# Reading an antibody interface on an Acinetobacter DUF551 protein

The surface covered here is a patch of strands and loops on a DUF551 domain-containing protein from Acinetobacter, where charged, polar and hydrophobic side chains lie close together. The binder is an antibody Fv. Every structure and binding outcome below is a computed prediction, with no affinity measurement behind it.

Target sequence: MEWISVENCLPPVGIPLLLYGQLGFDHGPTQFEGQYSENRGFEGMWASASLVTHWMIRPENPVEKN

Starting design: VH: QVQLVQSGAEVKKPGSSVKVSCKASGGSSSNKIISWVRQAPGQGLEWMGGIITTEGTANYAQKFQGRVTITADESTSTAYMELSSLRSEDTAVYYCARSDPVGGDGYAFHIWGQGTMVTVSS VL: DIQMTQSPSTLSASVGDRVTITCRASQSISDYLAWYQQKPGKAPKLLIYKADSLESGVPSRFSGSGSGTEFTLTISSLQPDDFATYYCQQSYIAPFTFGGGTKVEIK

Folding the sequences together gives this model.
């Protein structure tokens, strides 16, 4: 799993991501859950995001059997 | 068109727990937030927390941290809110609501469940 | 947590009046502000999102404005169906807090 620079490529629209950038009122860059959309660009799942520099596809949760 | 249907009214004793369900029907709920909002009789609206339904990640308001547990079962399109150590002040209507943080809507709640009355009395 | 202060708490008006409700955030929330209408015994209904965007199916007499910390909901000509309680909500950062509500009553 590697962080992808937004300068190299952008993620698919509407899929779960981990993002690296500014989240809400945070002082410096941090990682957080989010998505990418054509209209809004990158946004966090729980707060407005800005200055997103890197992304990766969010890993799937561990699978439990029935 | 998506609908949220909640479980029925509950009467509980102080110190017990309640678990309310919220089933999404009529559409996809992938990568949406299901939030829980309560309203005590004659009072305003209070966000309790929410969950990203496809990922199971929950976020809780500080006031409820430690007493509320929000979960989701993606296979049944159902979210759950469990509130423990109930007090009389927890008597309220509990709503579930859905938002799409990256759909251009800015986390607004476009779809609400019908509400579930929880009464806490001895 | 961002506090949302809504005013007035109660407003008396007649059919046809122009009604204005204000909402103030304790910190800037950009345009991430929603307005809801609630009638007794019913779930809230979204009217306005992103400060000024009208939700589908909501009458055009409803409008929103503002950004940063000051926001306004306007009903240009009050109708009988509009007597209800109105709530603002910041939608910028969790916890997504609500204003205290404004009850619009018949004069």
């Amino acid at each position: 799993m590697e962080w992808i620079s937004v300068e190299n490529c952008l993620p698919p629209v509407g899929i779960p991501l981990l993002l690296y950038g500014q989240l809400g009122f945070d002082h410096g860059p941090t990682q957080f859950e989010g998505q990418y959309s054509e209209n809004r660009g990158f946004e966090g799942m729980w707060a407005s995001a800005s200055l997103v520099t890197h992304w990766m596809i969010r890993p799937e949760n561990p699978v439990e059997k029935n | 068109q998506v609908q949220l249907v909640q479980s029925g009214a509950e009467v509980k004793k102080p110190g017990s727990s309640v678990k309310v369900s919220c089933k999404a029907s009529g559409g996809s709920s992938s990568n949406k937030i299901i939030s829980w909002v309560r309203q005590a009789p004659g009072q305003g609206l209070e966000w309790m927390g929410g969950i990203i339904t496809t990922e199971g990640t929950a976020n809780y308001a500080q006031k409820f941290q430690g007493r509320v547990t929000i979960t989701a079962d993606e296979s049944t399109s159902t979210a759950y809110m469990e509130l423990s150590s109930l007090r009389s002040e927890d008597t309220a209507v509990y709503y579930c609501a859905r938002s799409d943080p990256v759909g251009g809507d800015g986390y607004a709640f476009h779809i609400w469940g019908q509400g579930t009355m929880v009464t806490v009395s001895s | 947590d961002i506090q949302m202060t809504q005013s007035p708490s109660t407003l008396s008006a007649s059919v046809g009046d122009r009604v204005t409700i204000t909402c103030r955030a304790s910190q800037s929330i950009s345009d991430y502000l929603a307005w809801y209408q609630q009638k007794p015994g019913k779930a809230p209904k979204l009217l306005i999102y992103k400060a000024d965007s009208l939700e589908s199916g909501v009458p055009s007499r409803f409008s929103g404005s503002g950004s940063g910390t000051e926001f306004t909901l306007t009903i240009s000509s009050l109708q009988p169906d509009d007597f209800a309680t109105y709530y603002c909500q910041q939608s910028y950062i969790a916890p997504f807090t609500f204003g205290g509500g404004t009850k619009v009553e018949i004069k």

Binder residues are marked HC (heavy chain) or LC (light chain), and unmarked residues belong to the target. Numbering is sequential along each chain. Each step modifies the best design so far, initially the starting design, which cannot be placed reliably on the target.

## Step 1

Problem: HC p.Asn31Phe makes a polar CDR-H1 residue aromatic, and LC p.Phe96Leu removes a ring from CDR-L3. Neither original residue has dependable contacts. How would a binder carrying both fare against the starting design?

Solution: Likely worse. Its placement remains uncertain, and the two substitutions' effects cannot be separated.

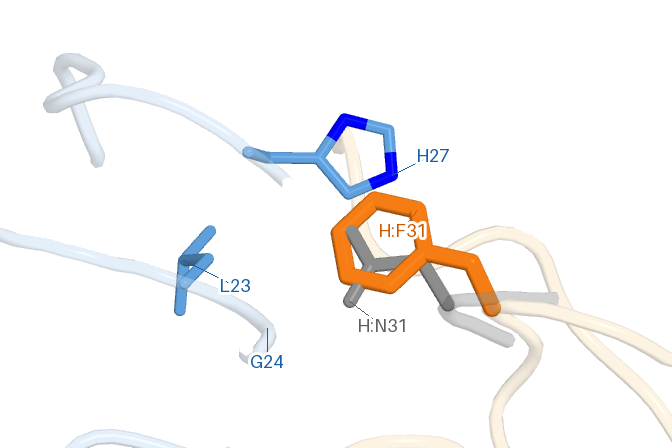
HC p.Asn31Phe with Leu23, Gly24 and His27, old binder overlaid on the new pose; close-ups show the old side chain gray, the new one orange and target residues blue. Dashes in these pictures mark polar contacts in a single prediction; the text follows the consensus of the predictions, so the two can differ.

## Step 2

Problem: LC p.Ala94Tyr puts a large ring in place of a CDR-L3 methyl group with no established partner. Is predicted binding diminished?

Solution: Yes, it is predicted to be diminished. The ring may be too bulky, though no trustworthy pose exists to show this.

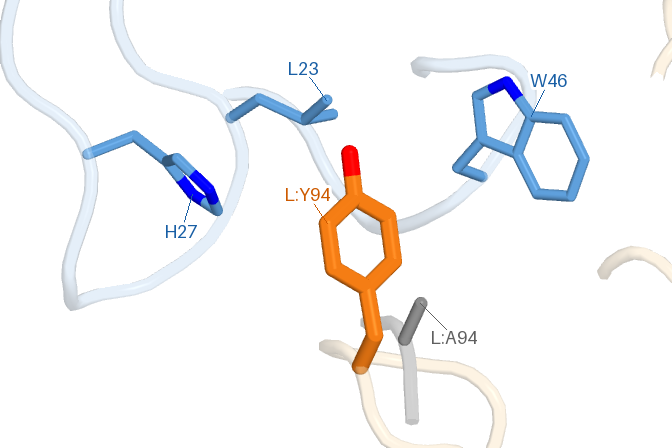
LC p.Ala94Tyr with Leu23, His27 and Trp46, old binder overlaid on the new pose.

## Step 3

Problem: HC p.Tyr107Trp enlarges a CDR-H3 aromatic residue whose contacts are unresolved. Is this a gain or a loss for binding?

Solution: Seemingly a loss, by prediction. The extra ring surface does not settle the binder, and no contacts explain the decline.

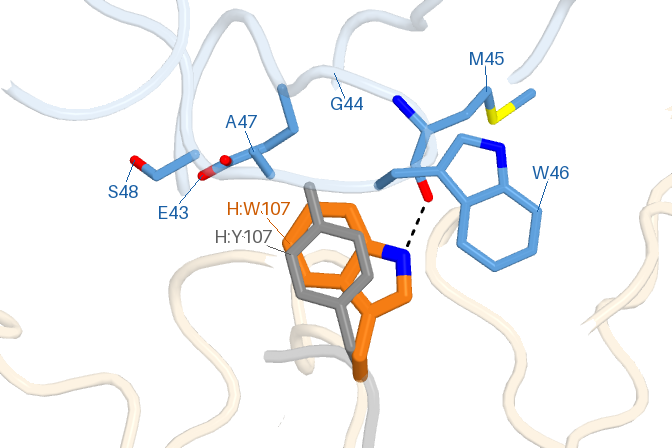
HC p.Tyr107Trp with the target stretch from Glu43 to Ser48.

## Step 4

Problem: HC p.Ile52Phe exchanges a branched CDR-H2 side chain, not yet located on the target, for a flat ring. Describe how the variant binds compared with the starting design.

Solution: It is predicted to bind more weakly. Both residues are hydrophobic, so shape or size may matter, but the pose is too uncertain to say.

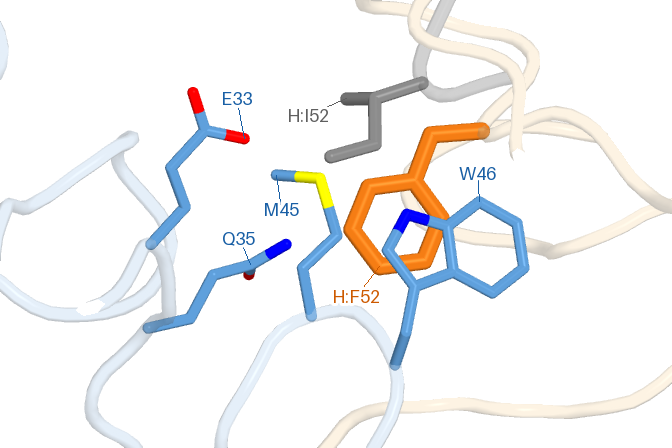
HC p.Ile52Phe with Glu33, Gln35, Met45 and Trp46.

## Step 5

Problem: HC p.Ile33Leu moves a branch point in CDR-H1, while LC p.Tyr32Phe removes a hydroxyl from CDR-L1. Neither original has a known partner. Should this variant be considered a downgrade?

Solution: Yes, a predicted downgrade. Both substitutions are conservative, and without a reliable complex neither can be singled out.

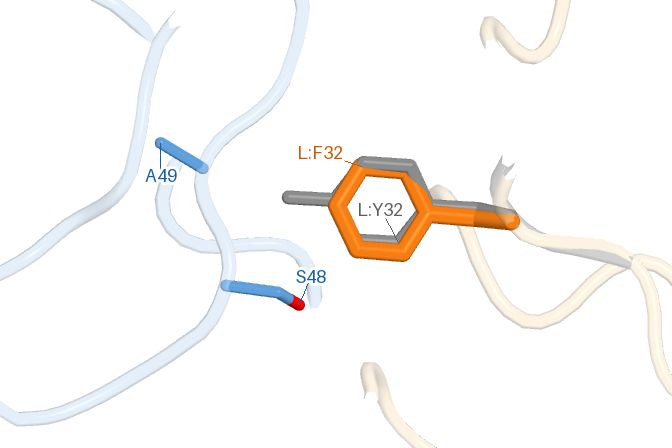
LC p.Tyr32Phe with Ser48 and Ala49, old binder overlaid on the new pose.

## Step 6

Problem: HC p.Pro101Tyr replaces a rigid CDR-H3 proline, its contacts undefined, with a large aromatic residue. Predict the effect on complex formation.

Solution: Complex formation is predicted to be disfavoured. No convincing pose emerges to explain why, and the starting design is retained.

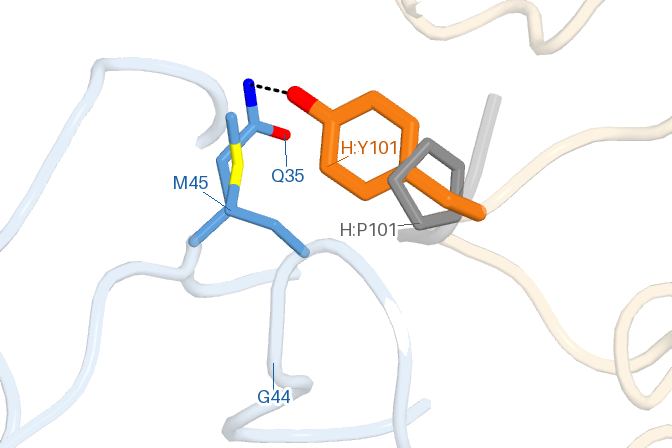
HC p.Pro101Tyr with Gln35, Gly44 and Met45.

## Step 7

Problem: HC p.Glu55Thr turns an acidic CDR-H2 residue with no assignable contacts into a short, neutral one. How would this binder fare against the best design so far?

Solution: Likely better, and the substitution is carried forward. The binder now has a credible pose, in which HC Thr55 rests against Pro16 and Arg58, hydrogen-bonds to Glu33 and forms a backbone hydrogen bond with Asn61. Glutamate here probably repels Glu33, whereas threonine can donate a hydrogen bond to it.

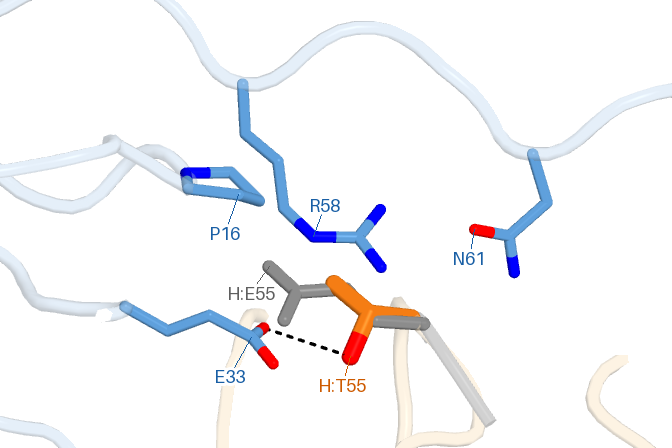
HC p.Glu55Thr with Pro16, Glu33, Arg58 and Asn61.

## Step 8

Problem: HC p.Asn31Lys adds a charge to CDR-H1, and HC p.Val102Thr adds a hydroxyl to CDR-H3. HC Asn31 touches Pro16 and Gln35, with a backbone hydrogen bond to the latter. HC Val102 touches Gln35, Ser37 and Glu43, with a backbone hydrogen bond to Ser37. Is predicted binding diminished?

Solution: Yes, diminished in the prediction, and the pose becomes unreliable. Either substitution could disturb the fit around Gln35.

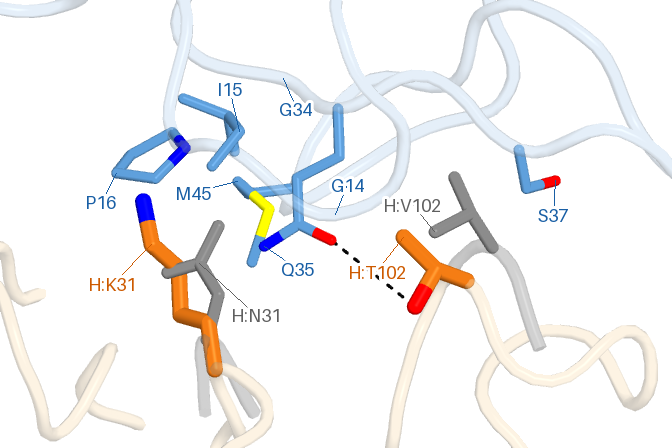
HC p.Val102Thr and HC p.Asn31Lys with target residues including Pro16, Gln35, Ser37 and Met45.

## Step 9

Problem: LC p.Ala94Trp greatly enlarges a residue that lies against Trp46 and shares a backbone-to-backbone hydrogen bond with it. Is this a gain or a loss?

Solution: Seemingly a large loss of predicted binding, with no dependable pose left. Backbones this close probably leave little room for a ring, consistent with the tyrosine result in step 2.

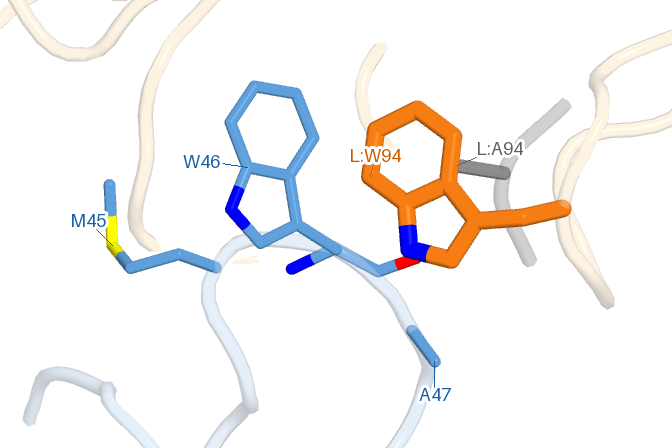
LC p.Ala94Trp with Met45, Trp46 and Ala47, variant overlaid on the earlier pose.

## Step 10

Problem: HC p.Ile33Trp introduces an indole where isoleucine nestles against Met45 and Trp46. Describe how the variant binds compared with the best design so far.

Solution: It is predicted to bind far more weakly and loses its defined placement. Isoleucine's shape may suit this spot closely, since the variant containing leucine in step 5 also falls behind, albeit with a second substitution.

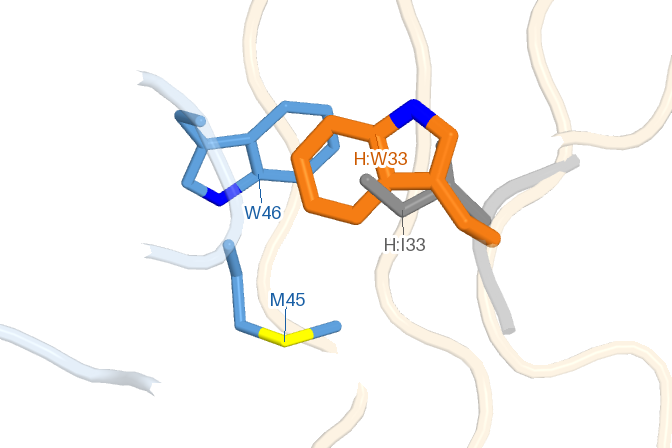
HC p.Ile33Trp with Met45 and Trp46, variant overlaid on the earlier pose.

## Step 11

Problem: HC p.Pro101Leu replaces a proline touching Met45, and LC p.Tyr92Phe removes a CDR-L3 hydroxyl. LC Tyr92 contacts Gly24, Phe25 and Ser48, hydrogen-bonds to the Gly24 backbone and pairs backbones with Ser48. Is this variant a downgrade?

Solution: No, a predicted upgrade, and both substitutions are carried forward. HC Leu101 reaches Gln35 as well as Met45, while LC Phe92 keeps everything except the Gly24 hydrogen bond. LC Asp31 gains a salt bridge to Arg40, and LC Tyr32 meets Arg40 and Glu43. Meanwhile HC Val102 loses its bond to Ser37, and HC Tyr107 loses packing with Gly44 and a bond to the Ala47 backbone. The new contacts presumably outweigh the lost ones, but neither substitution can be credited alone.

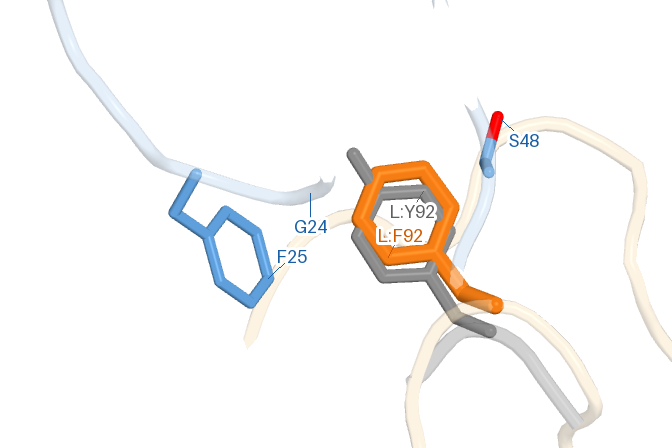
LC p.Tyr92Phe with Gly24, Phe25 and Ser48.

## Step 12

Problem: LC p.Phe92Trp widens the ring that sits against Gly24, Phe25 and Ser48, at a residue whose backbone bonds to that of Ser48. Predict the effect on complex formation.

Solution: Complex formation is predicted to be strongly disfavoured, and the pose is no longer credible. The site accommodates tyrosine or phenylalanine, so a fused double ring is probably too broad.

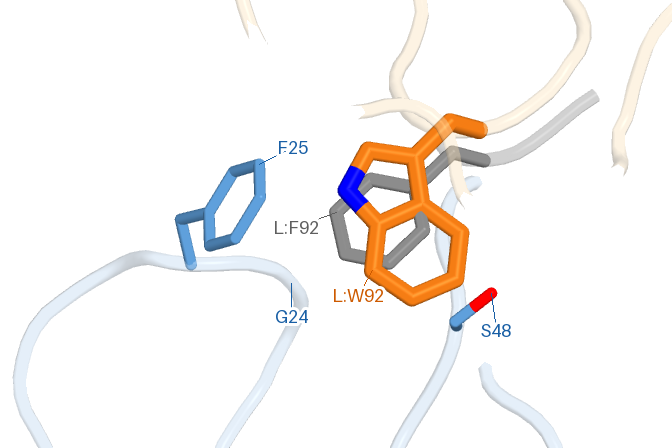
LC p.Phe92Trp with Gly24, Phe25 and Ser48.

## Step 13

Problem: HC p.Thr57Ser trims a CDR-H2 residue that touches and hydrogen-bonds to Glu33. HC p.Gly103Asp adds an acid where CDR-H3 only grazes Ser37 and Asn39. How would this binder fare against the best design so far?

Solution: Likely on par, so neither is kept. HC Ser57 hydrogen-bonds to Glu33 and Arg58 but gives up the packing. Backbone hydrogen bonds link HC Asp103 to Asn39, HC Leu101 to Gln35 and HC Gly104 to Arg40. These added bonds bring no clear benefit, perhaps because they merely replace bonds to water.

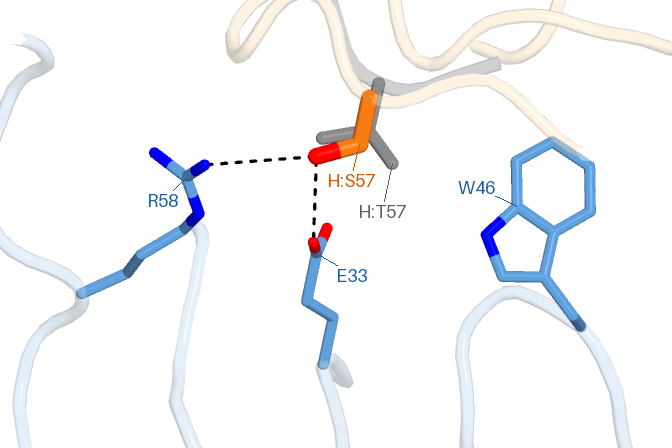
HC p.Thr57Ser with Glu33, Trp46 and Arg58.

## Step 14

Problem: HC p.Leu101Val shortens the side chain lying against Gln35 and Met45. Is predicted binding diminished?

Solution: No, it is predicted to be about the same, and leucine stays. Valine keeps both contacts. The HC Thr55 hydrogen bond to Glu33, which comes and goes between models, returns, while HC Tyr107 loses its bond to the Gly44 backbone. A modest aliphatic group seems sufficient here, whereas the tyrosine of step 6, tried in the starting design, may be too large.

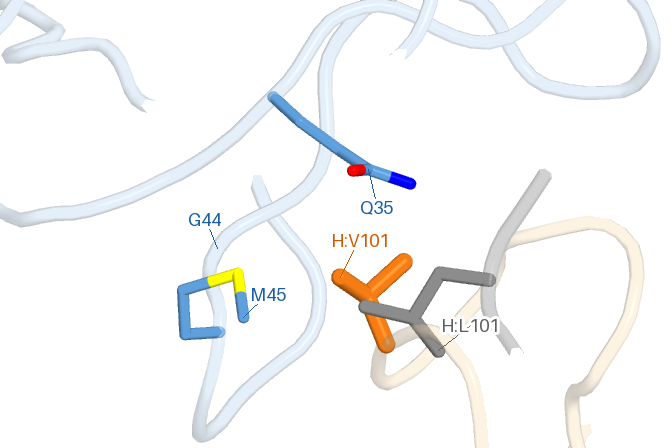
HC p.Leu101Val with Gln35, Gly44 and Met45, old binder overlaid on the new pose.

## Step 15

Problem: HC p.Gly104Glu adds a long acidic side chain to a CDR-H3 position that just brushes Asn39 and Arg40. Is this a gain or a loss?

Solution: Seemingly neither; the prediction is a wash, and glycine stays. HC Glu104 leans on Asn39, and HC Tyr107 regains its bond to the Ala47 backbone. No salt bridge forms with Arg40, which may be why the charge adds little.

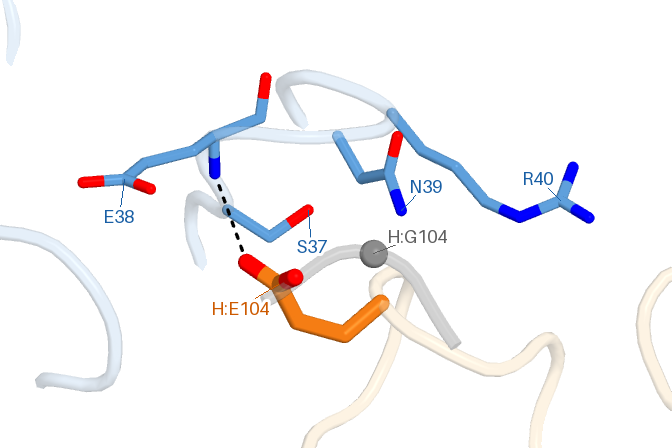
HC p.Gly104Glu with Ser37, Glu38, Asn39 and Arg40.

## Step 16

Problem: LC p.Phe96Tyr adds a hydroxyl to a ring pressed against Trp46. Describe how the variant binds compared with the best design so far.

Solution: It is predicted to bind far more weakly, with no reliable placement. The hydroxyl may be crowded or buried without a partner. Leucine, in the paired substitution of step 1, offers no sign of being a better fit than phenylalanine.

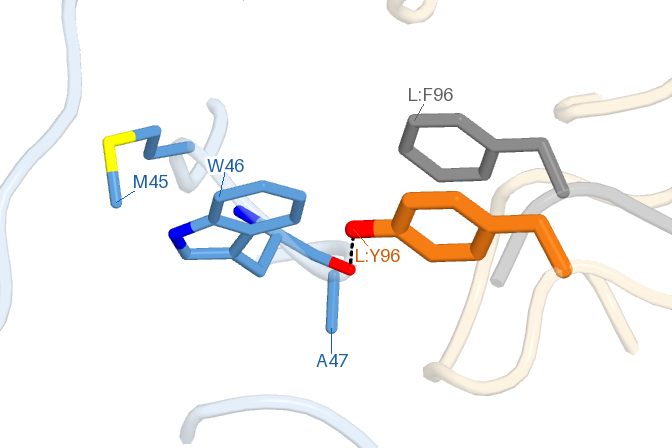
LC p.Phe96Tyr with Met45, Trp46 and Ala47.

## Step 17

Problem: HC p.Ile51Ala shrinks a CDR-H2 residue in marginal contact with Trp46. LC p.Ala94Lys puts a long, charged side chain on the residue that touches Trp46 and pairs with its backbone. Is this variant a downgrade?

Solution: Yes, a large predicted downgrade, and the pose becomes uncertain. Lysine fits the pattern of larger residues faring poorly at LC 94, but losing HC Ile51 could also unsettle its loop.

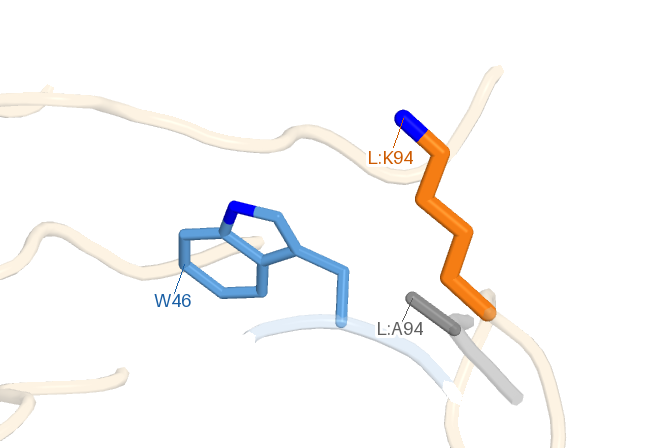
LC p.Ala94Lys with Trp46, variant overlaid on the earlier pose.

## Step 18

Problem: HC p.Tyr107Arg puts a flexible, positive side chain in place of a ring that touches Met45 and hydrogen-bonds to the Gly44 backbone. Predict the effect on complex formation.

Solution: Complex formation is predicted to be strongly favoured, and the substitution is kept. HC Arg107 preserves the Gly44 bond, lies against Glu43 and Ala47, and forms a salt bridge with Glu43. Elsewhere HC Ile52 meets Glu33, HC Thr55 hydrogen-bonds to it again, and HC Leu101 reaches Glu43. Charge pairing is the likely reason, since neither tyrosine nor the tryptophan of step 3 can supply it.

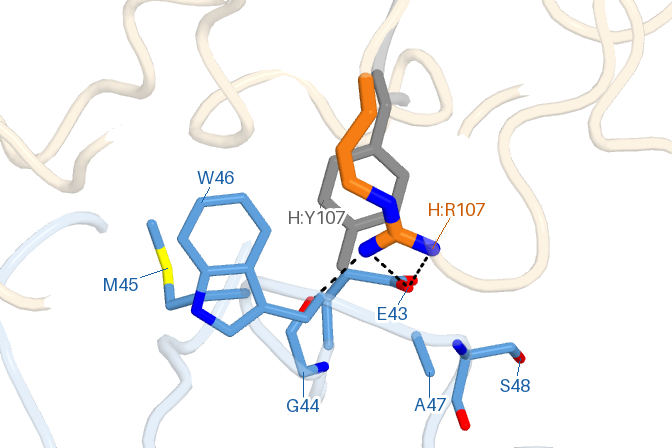
HC p.Tyr107Arg with the target stretch from Glu43 to Ser48.

## The resulting design

The best design overall carries HC p.Glu55Thr, HC p.Pro101Leu, HC p.Tyr107Arg and LC p.Tyr92Phe. It is predicted to bind far better than the starting design, through a confidently modelled interface.

Final design: VH: QVQLVQSGAEVKKPGSSVKVSCKASGGSSSNKIISWVRQAPGQGLEWMGGIITTTGTANYAQKFQGRVTITADESTSTAYMELSSLRSEDTAVYYCARSDLVGGDGRAFHIWGQGTMVTVSS VL: DIQMTQSPSTLSASVGDRVTITCRASQSISDYLAWYQQKPGKAPKLLIYKADSLESGVPSRFSGSGSGTEFTLTISSLQPDDFATYYCQQSFIAPFTFGGGTKVEIK

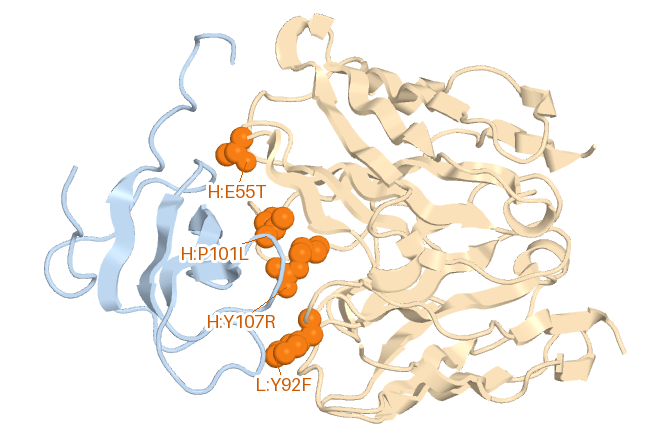
The whole final complex, with the target pale blue, the binder pale orange and side chains that differ from the start as orange spheres.

## What this target wants

The predictions favour a close hydrophobic fit around Met45 and Trp46, supplied by HC Ile33, HC Ile52, LC Phe96 and leucine or valine at HC 101. They favour a small residue at LC 94, where alanine pairs backbones with Trp46. At LC 92, a single aromatic ring covers Gly24 and Phe25 while its backbone bonds to Ser48.

Around this core, the models favour complementary polar groups. Glu33 takes short hydroxyl side chains at HC 55 and HC 57, and Glu43 takes arginine at HC 107. Arg40 pairs with LC Asp31, while LC Tyr32 hydrogen-bonds to Arg40, Glu43 and Ser48.

The predictions argue against an acid at HC 55, a hydroxyl on the ring at LC 96, and larger aromatic residues at HC 33, HC 52, HC 107, LC 92 or LC 94. Variants with acids at HC 103 or HC 104 are tolerated but show no predicted advantage.